Q: How does a binder grip a site that is largely loop, with an oily stretch of tryptophan, isoleucine and alanine set among positively charged arginines?

A: It has to cover the nonpolar side chains while leaving charges and backbone groups with partners or water. The target is an Mrr domain-containing type IV restriction endonuclease from Clostridia, possibly just one domain of it. Every structure and binding outcome here is computed, with nothing measured.

Q: The target reads: MGEVTRILAALKTVRPSPTCEEYDLHHLVAQALEKAGIPFTHEAHLEKGARIDFLAGTIGIEVKKRAARATIMKQIGRYLDSASVSCLIVATRHGVDLPAKLHGKPVYTVCLSRNWGIAI

The starting binder, a helical miniprotein of 91 residues, reads: NLDLSGYSRSSVRRMARRNMRRVRTAMRNLREYRRNWRGGPDRELEAELYSTRARADELKAAFADSPELVALLDEFRALITETIAELEAAQ

Backbone model:
Amino acid sequence: MGEVTRILAALKTVRPSPTCEEYDLHHLVAQALEKAGIPFTHEAHLEKGARIDFLAGTIGIEVKKRAARATIMKQIGRYLDSASVSCLIVATRHGVDLPAKLHGKPVYTVCLSRNWGIAI
Amino acid sequence: NLDLSGYSRSSVRRMARRNMRRVRTAMRNLREYRRNWRGGPDRELEAELYSTRARADELKAAFADSPELVALLDEFRALITETIAELEAAQ
């Protein structure tokens, strides 16, 4: 199983309550990664003062409560310019439409609210 | 696809059993959400509930001759409807 696939599987276990704030989402994501045995750095520093929520090897993970697409696009563009980041996973409380590639690197999205698994 | 024409009776039974497992899992997950809900709106989940209720109606129509699945879908639909009402009241 590829490392991105392992991280995505871990993130699919995160089930945020309606009252979760962004800090709570970070905590839940950290717990999910720890439970899956995935080493990571929380609040990892990148070039030019950029800071990404999580870095697992070269896989970046950004966690957002609200999906302001334009803000997310600008932020993730900066992360993907870093040589430390080979691809990015954007985990949002609510869905966001992002391109599958940006700056030549893959971008994955996870809608955390869908993890409750009520769809049939 | 919801068109079951062209499938054997055994295939339809297998499909119905698979759907029953999916519905049971979804119902368990919705009950867990409800136990963890401390009040407050959840517009994304509410939209998902509306969509899932419509899907349950589609499955019920397609599997009308599978009474156990129909009964389970009715139960799930009722839980969805109750949950929507509670979420809307919390706004």

Each variant mutates the parent, the best binder so far. Briefly: Phe76→Leu and binding?

A: No real effect is predicted, so the parent stays. On binder helix 3, leucine rests against the target's Ile120 as phenylalanine does, suggesting that this contact needs no aromatic ring.

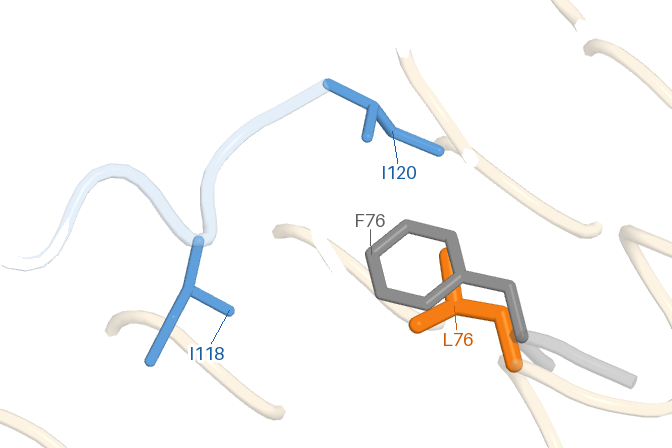
Phe76→Leu near the target's Ile118 and Ile120, with the old side chain gray, the new one orange and target residues blue. Throughout, dashed lines are the polar contacts of just the one model drawn; only those that persist from model to model count as bonds in the text.

Q: In which direction does Val23→Ile + Asn29→Gln + Glu44→Asp + Leu45→Val push binding?

A: Downward, in the prediction. In the parent, Val23 meets the target's Ile120, Glu44 its His94 and Ser113, and Leu45 its Ile118, while Asn29 hydrogen-bonds to its Arg15 and the backbone of Trp116 and Gly117. These mutations keep the chemistry but alter reach. No reliable complex emerges, and none can be blamed alone.

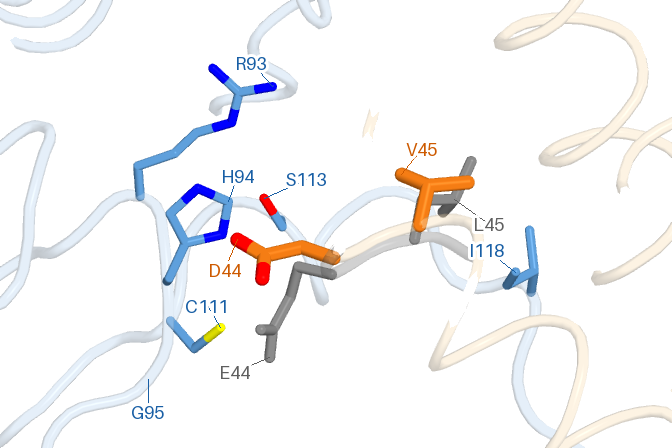
Glu44→Asp and Leu45→Val, overlaid on the parent's pose, near the target's His94, Ser113 and Ile118.

Q: Can Thr52→Leu be regarded as beneficial?

A: No, it is predicted to be detrimental. Thr52, on helix 2, lies against the target's Ala119 and Ile120. Leucine is oilier but larger and may not fit, though the variant's placement is too uncertain to tell.

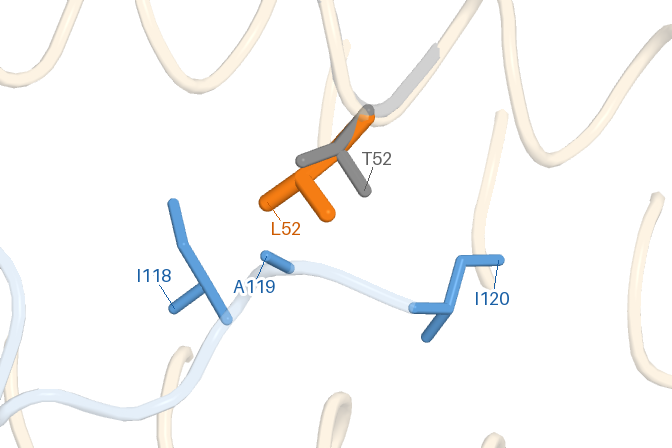
Thr52→Leu, overlaid on the parent's pose, near the target's Ala119 and Ile120.

Q: How would binding shift with Glu44→Ile + Leu59→Met?

A: It is expected to weaken. Glu44 loses its charge beside the target's His94 and Ser113, and Leu59, which touches the target's Ile120, becomes more flexible. Without a dependable pose, either could be responsible.

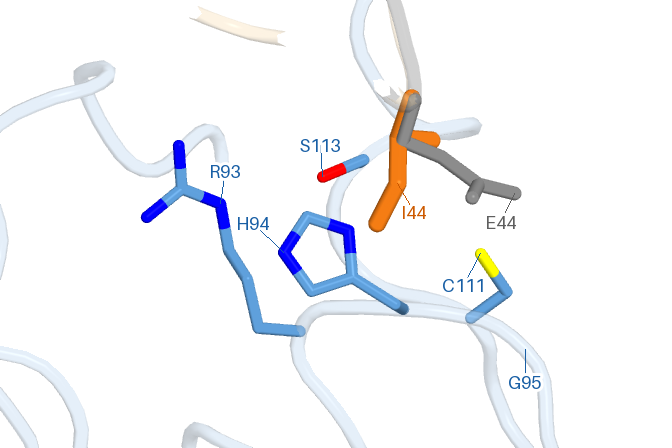
Glu44→Ile, overlaid on the parent's pose, near the target's Arg93, His94 and Ser113.

Q: Briefly: Glu48→Phe and binding?

A: Impairs it, as modelled. Glu48 on helix 2 leans on the target's Ala119. A rigid ring may be too bulky here, but the variant finds no convincing position from which to judge.

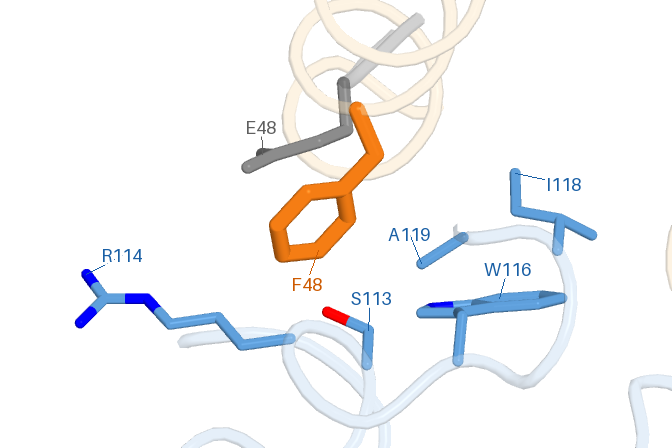
Glu48→Phe near the target's Arg114, Ile118 and Ala119.

Q: Which way does Gly40→Phe push binding?

A: Sharply upward, by prediction, and this becomes the parent. Gly40, in the loop after helix 1, has no lasting target contact, whereas phenylalanine covers the target's Pro18 and Thr19. Aromatic rings stack well on proline, which probably explains the gain. The binder's Trp37 also reaches the target's Ser17, while its Asn36 leaves the target's Trp116.

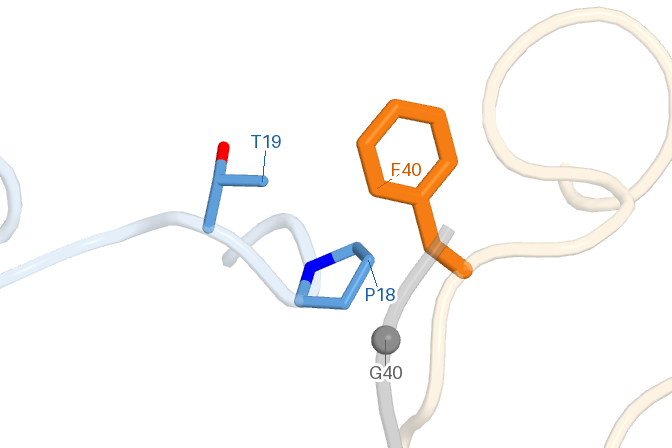
Gly40→Phe near the target's Pro18 and Thr19.

Q: Is Tyr33→Phe + Phe40→Tyr + Glu44→Trp + Leu59→Arg beneficial?

A: No, it is computed to be inconsequential, and the parent stays. Both swapped rings keep their target partners: Pro18 and Trp116 for position 33, Pro18 and Thr19 for position 40. Trp44 adds the target's His94 and Arg114 to Ser113, and Arg59 hydrogen-bonds to the backbone of its Ile120. The extra contacts bring no net gain.

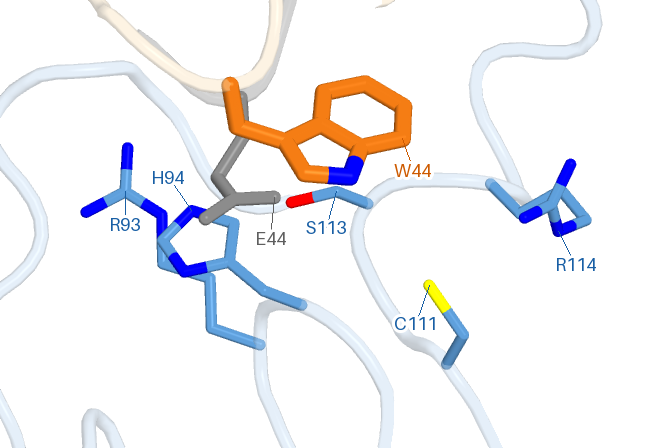
Glu44→Trp near the target's His94, Ser113 and Arg114.

Q: How would binding shift with Leu30→Tyr + Glu44→Asp?

A: It is predicted to weaken greatly, with no settled pose. Leu30 on helix 1 sits against the target's Ile118, and Glu44 against its Ser113. Tyrosine may crowd the isoleucine, but its effect cannot be separated from aspartate's.

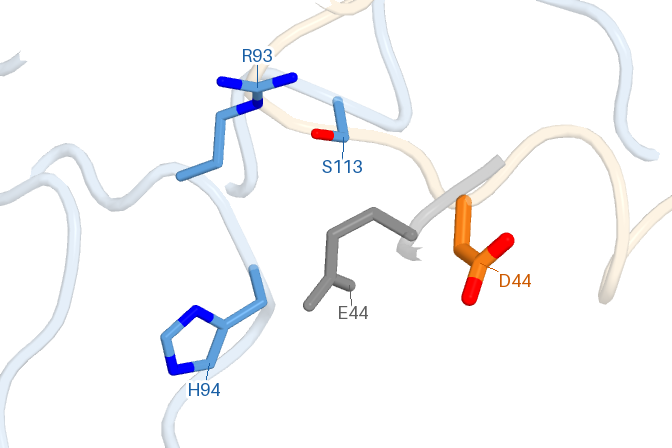
Glu44→Asp, overlaid on the parent's pose, near the target's Arg93, His94 and Ser113.

Q: Briefly: Ala56→Lys and binding?

A: Impairs it severely, in the model. Either residue at this helix 2 position only grazes the target's Ile120, but the binder's Val23 loses that isoleucine and its Thr52 loses the target's Ala119. The long, charged lysine may disturb the surrounding fit.

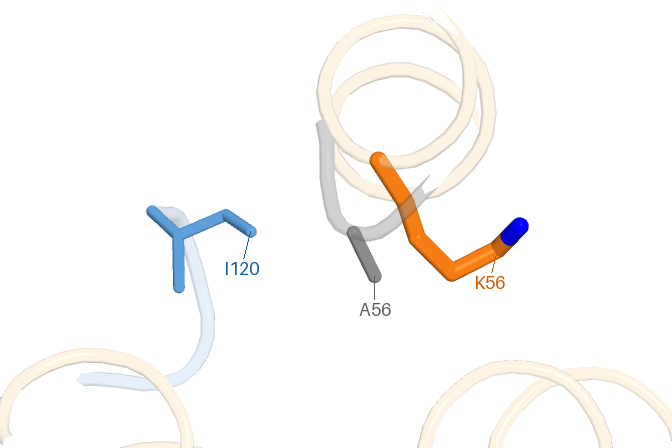
Ala56→Lys near the target's Ile120.

Q: In which direction does Leu30→Ser + Glu48→Asn + Ala56→Asp + Leu73→Phe push binding?

A: Steeply downward, as predicted, leaving no trustworthy pose. In the parent, Leu30 contacts the target's Ile118, Glu48 its Ala119, and Ala56 and Leu73 brush its Ile120. Putting serine and aspartate around this oily stretch is a plausible cause, though neither is isolated.

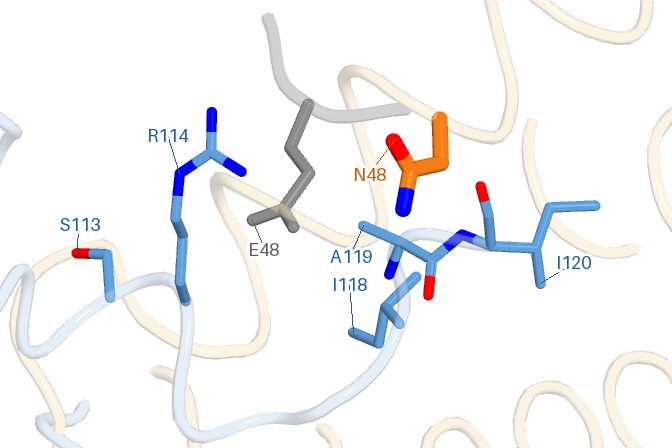
Glu48→Asn, overlaid on the parent's pose, near the target's Arg114, Ile118 and Ala119.

Q: Can Trp37→His + Phe76→Trp be regarded as beneficial?

A: No, it is predicted to be highly detrimental. Trp37 on helix 1 spans the target's Ser17, Pro18 and Trp116, and histidine offers less surface. Tryptophan at 76 could also crowd the target's Ile120. The complex is too uncertain to decide between them.

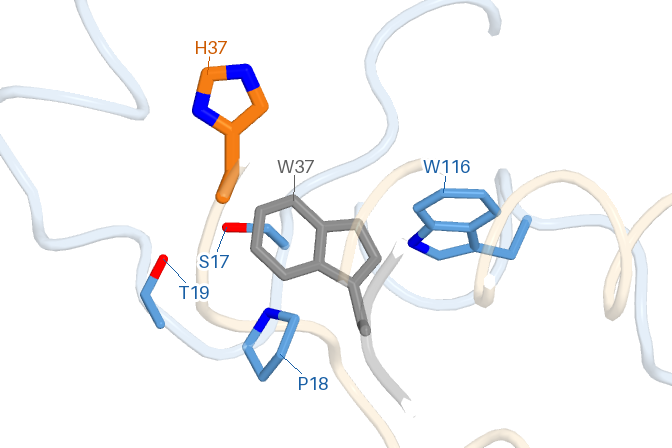
Trp37→His, overlaid on the parent's pose, near the target's Ser17, Pro18 and Trp116.

Q: How would binding shift with Ala26→Leu?

A: It is expected to weaken greatly. Ala26 on helix 1 touches the target's Ile118, and leucine adds Ala119 and Ile120. The binder's Glu44, Glu48 and Leu49 also gain contacts, while its Val23 loses the target's Ile120. The added contacts do not explain the drop; perhaps the extra bulk strains a close fit.

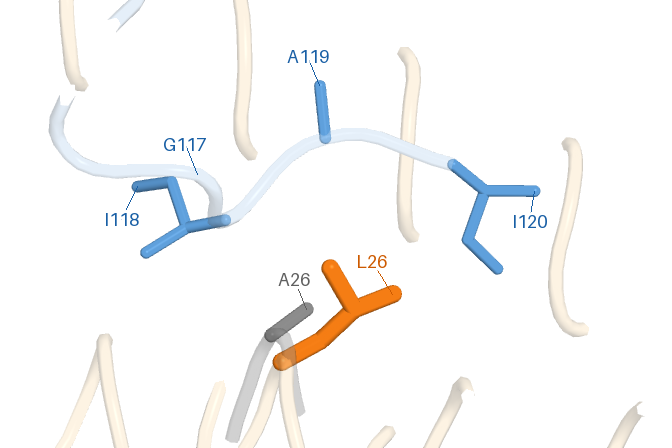
Ala26→Leu near the target's Ile118, Ala119 and Ile120.

Q: Briefly: Leu45→Ile + Glu48→Thr and binding?

A: Improves it, in the prediction, giving a new parent. On helix 2, Ile45 keeps the target's Ile118 and adds Trp116, while Thr48 keeps the target's Ala119 and adds Ile118. The binder's Tyr33 reaches that isoleucine too. Compact, branched side chains seem to suit this nonpolar stretch, though the credit belongs to the pair.

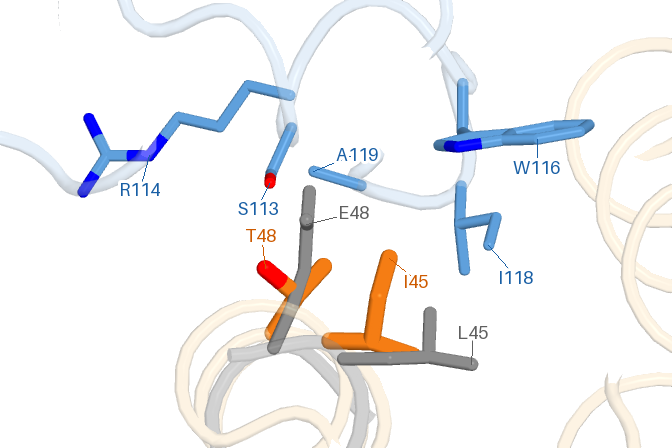
Leu45→Ile and Glu48→Thr near the target's Trp116, Ile118 and Ala119.

Q: Which way does Glu86→Ala push binding?

A: Downward, as computed. Neither residue at this helix 3 position holds a contact with the target, so the interface offers no explanation.

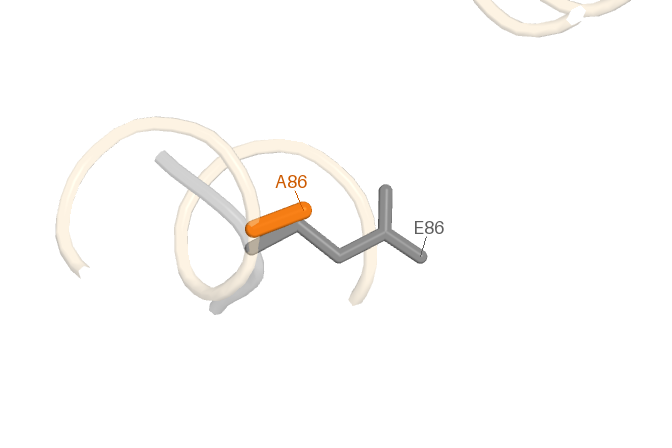
Glu86→Ala, with no target residue close enough to draw.

Q: Is Arg55→Ser beneficial?

A: No, it is predicted to be very detrimental. Serine on helix 2 still touches the target's Ile120, but the binder's Val23 and Thr52 lose that residue, and its Phe40 loses the target's Pro18. Arginine's long hydrocarbon stem may help seat the isoleucine.

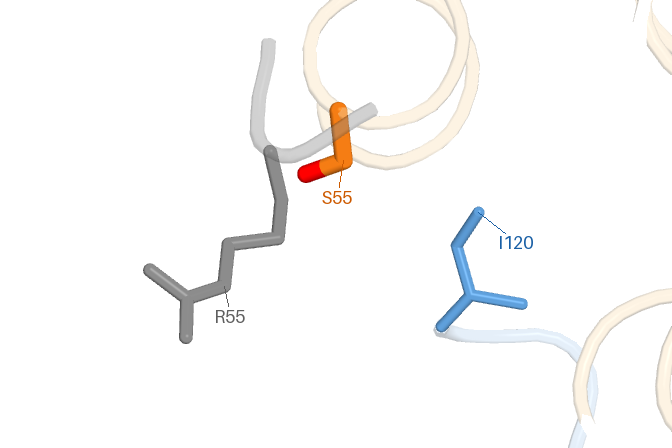
Arg55→Ser near the target's Ile120.

Q: How would binding shift with Asn19→Gln + Glu32→Ile + Glu44→Asp + Phe76→Tyr?

A: It is expected to strengthen, and this becomes the parent. Glu44's salt bridge to the target's Arg114 gives way to bridges from Asp44 to its Arg66 and Arg93. Tyr76 keeps the target's Ile120 and hydrogen-bonds to the backbone of Ile118. These gains may outweigh position 32 losing its salt bridge to the target's Arg15; binder position 19 has no stable contact either way. No single mutation earns the credit, and Asp44 also appears in two earlier variants predicted to bind worse.

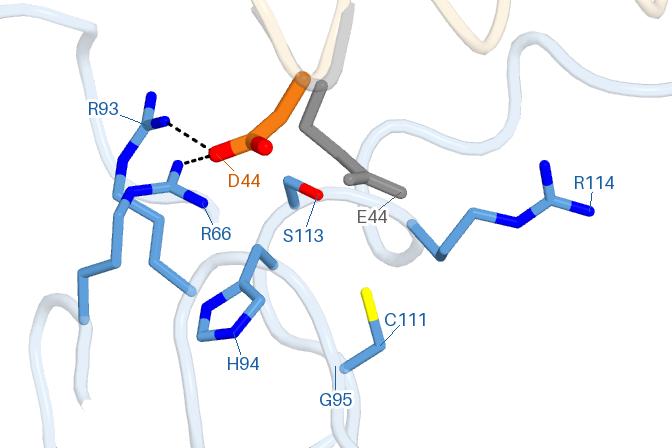
Glu44→Asp near the target's Arg66, Arg93, His94 and Arg114.

Q: Briefly: Tyr33→Trp + Pro41→Glu + Asp44→His + Tyr76→Ser and binding?

A: Impairs it heavily, as modelled. His44 touches the target's His94, Cys111 and Ser113 but forfeits both salt bridges, and Ser76 loses the hydrogen bond and nonpolar contact. Glu41 gives up a faint touch on the target's Pro18. Trp33 gains the target's Ile118, yet the binder's Trp37 leaves the target's Ser17 and Trp116. Any of these could contribute.

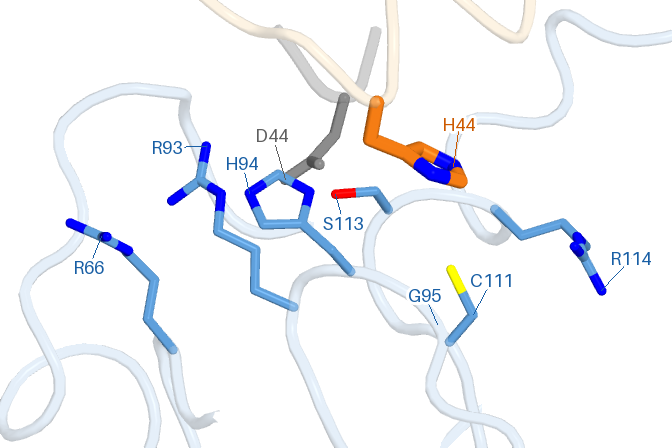
Asp44→His near the target's Arg66, Arg93, His94 and Ser113.

Q: In which direction does Tyr33→Leu push binding?

A: Far downward, by prediction. Leucine on helix 1 keeps the target's Trp116 and adds Pro18, but the binder's neighbouring Trp37 loses both, along with the target's Ser17. A tyrosine-sized ring may be what holds Trp37 in place.

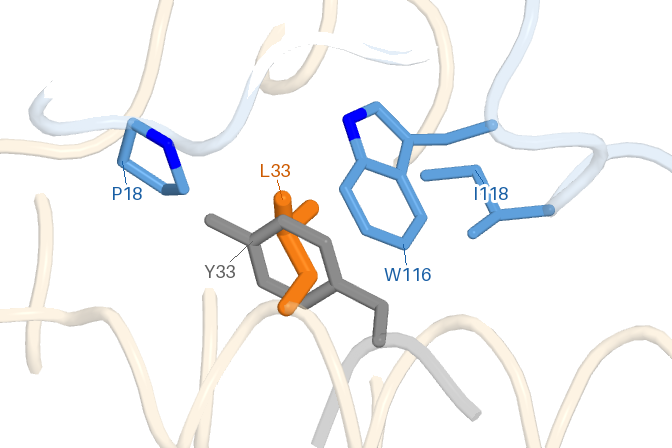
Tyr33→Leu near the target's Pro18, Trp116 and Ile118.

Q: Which design comes out best?

A: The one carrying Asn19→Gln + Glu32→Ile + Gly40→Phe + Glu44→Asp + Leu45→Ile + Glu48→Thr + Phe76→Tyr. It is predicted to bind far better than the start, with a confidently modelled interface, and reads: NLDLSGYSRSSVRRMARRQMRRVRTAMRNLRIYRRNWRGFPDRDIEATLYSTRARADELKAAFADSPELVALLDEYRALITETIAELEAAQ

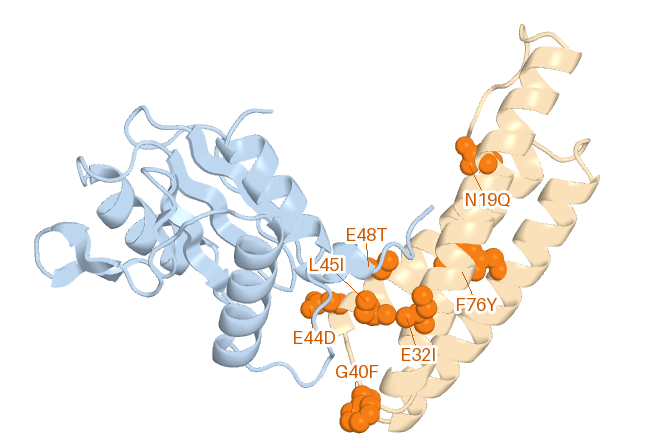
The final complex, with the target pale blue, the binder pale orange and side chains that differ from the start as orange spheres.

Q: What does this target want from a binder?

A: The predictions favor a close fit around the target's Trp116 to Ile120: small Ala26 and Ala56, nonpolar Val23, Leu30 and Ile45, compact Thr48 and Thr52, and long Arg55. They favor aromatic rings at binder positions 33, 37 and 40, along the target's Pro18 and Trp116, with Phe40 the clearest single gain. In the best model, the binder's Asn29 and Tyr76 hydrogen-bond to exposed target backbone, while its Asp42 and Asp44 pair with target arginines, though these bonds are never tested in isolation.

The predictions argue against extra bulk at binder positions 26, 48, 52 and 56, against shortening Arg55, and against replacing the ring at 33 with leucine. They also caution against assuming that more contacts, or a mutation away from the interface, will be harmless.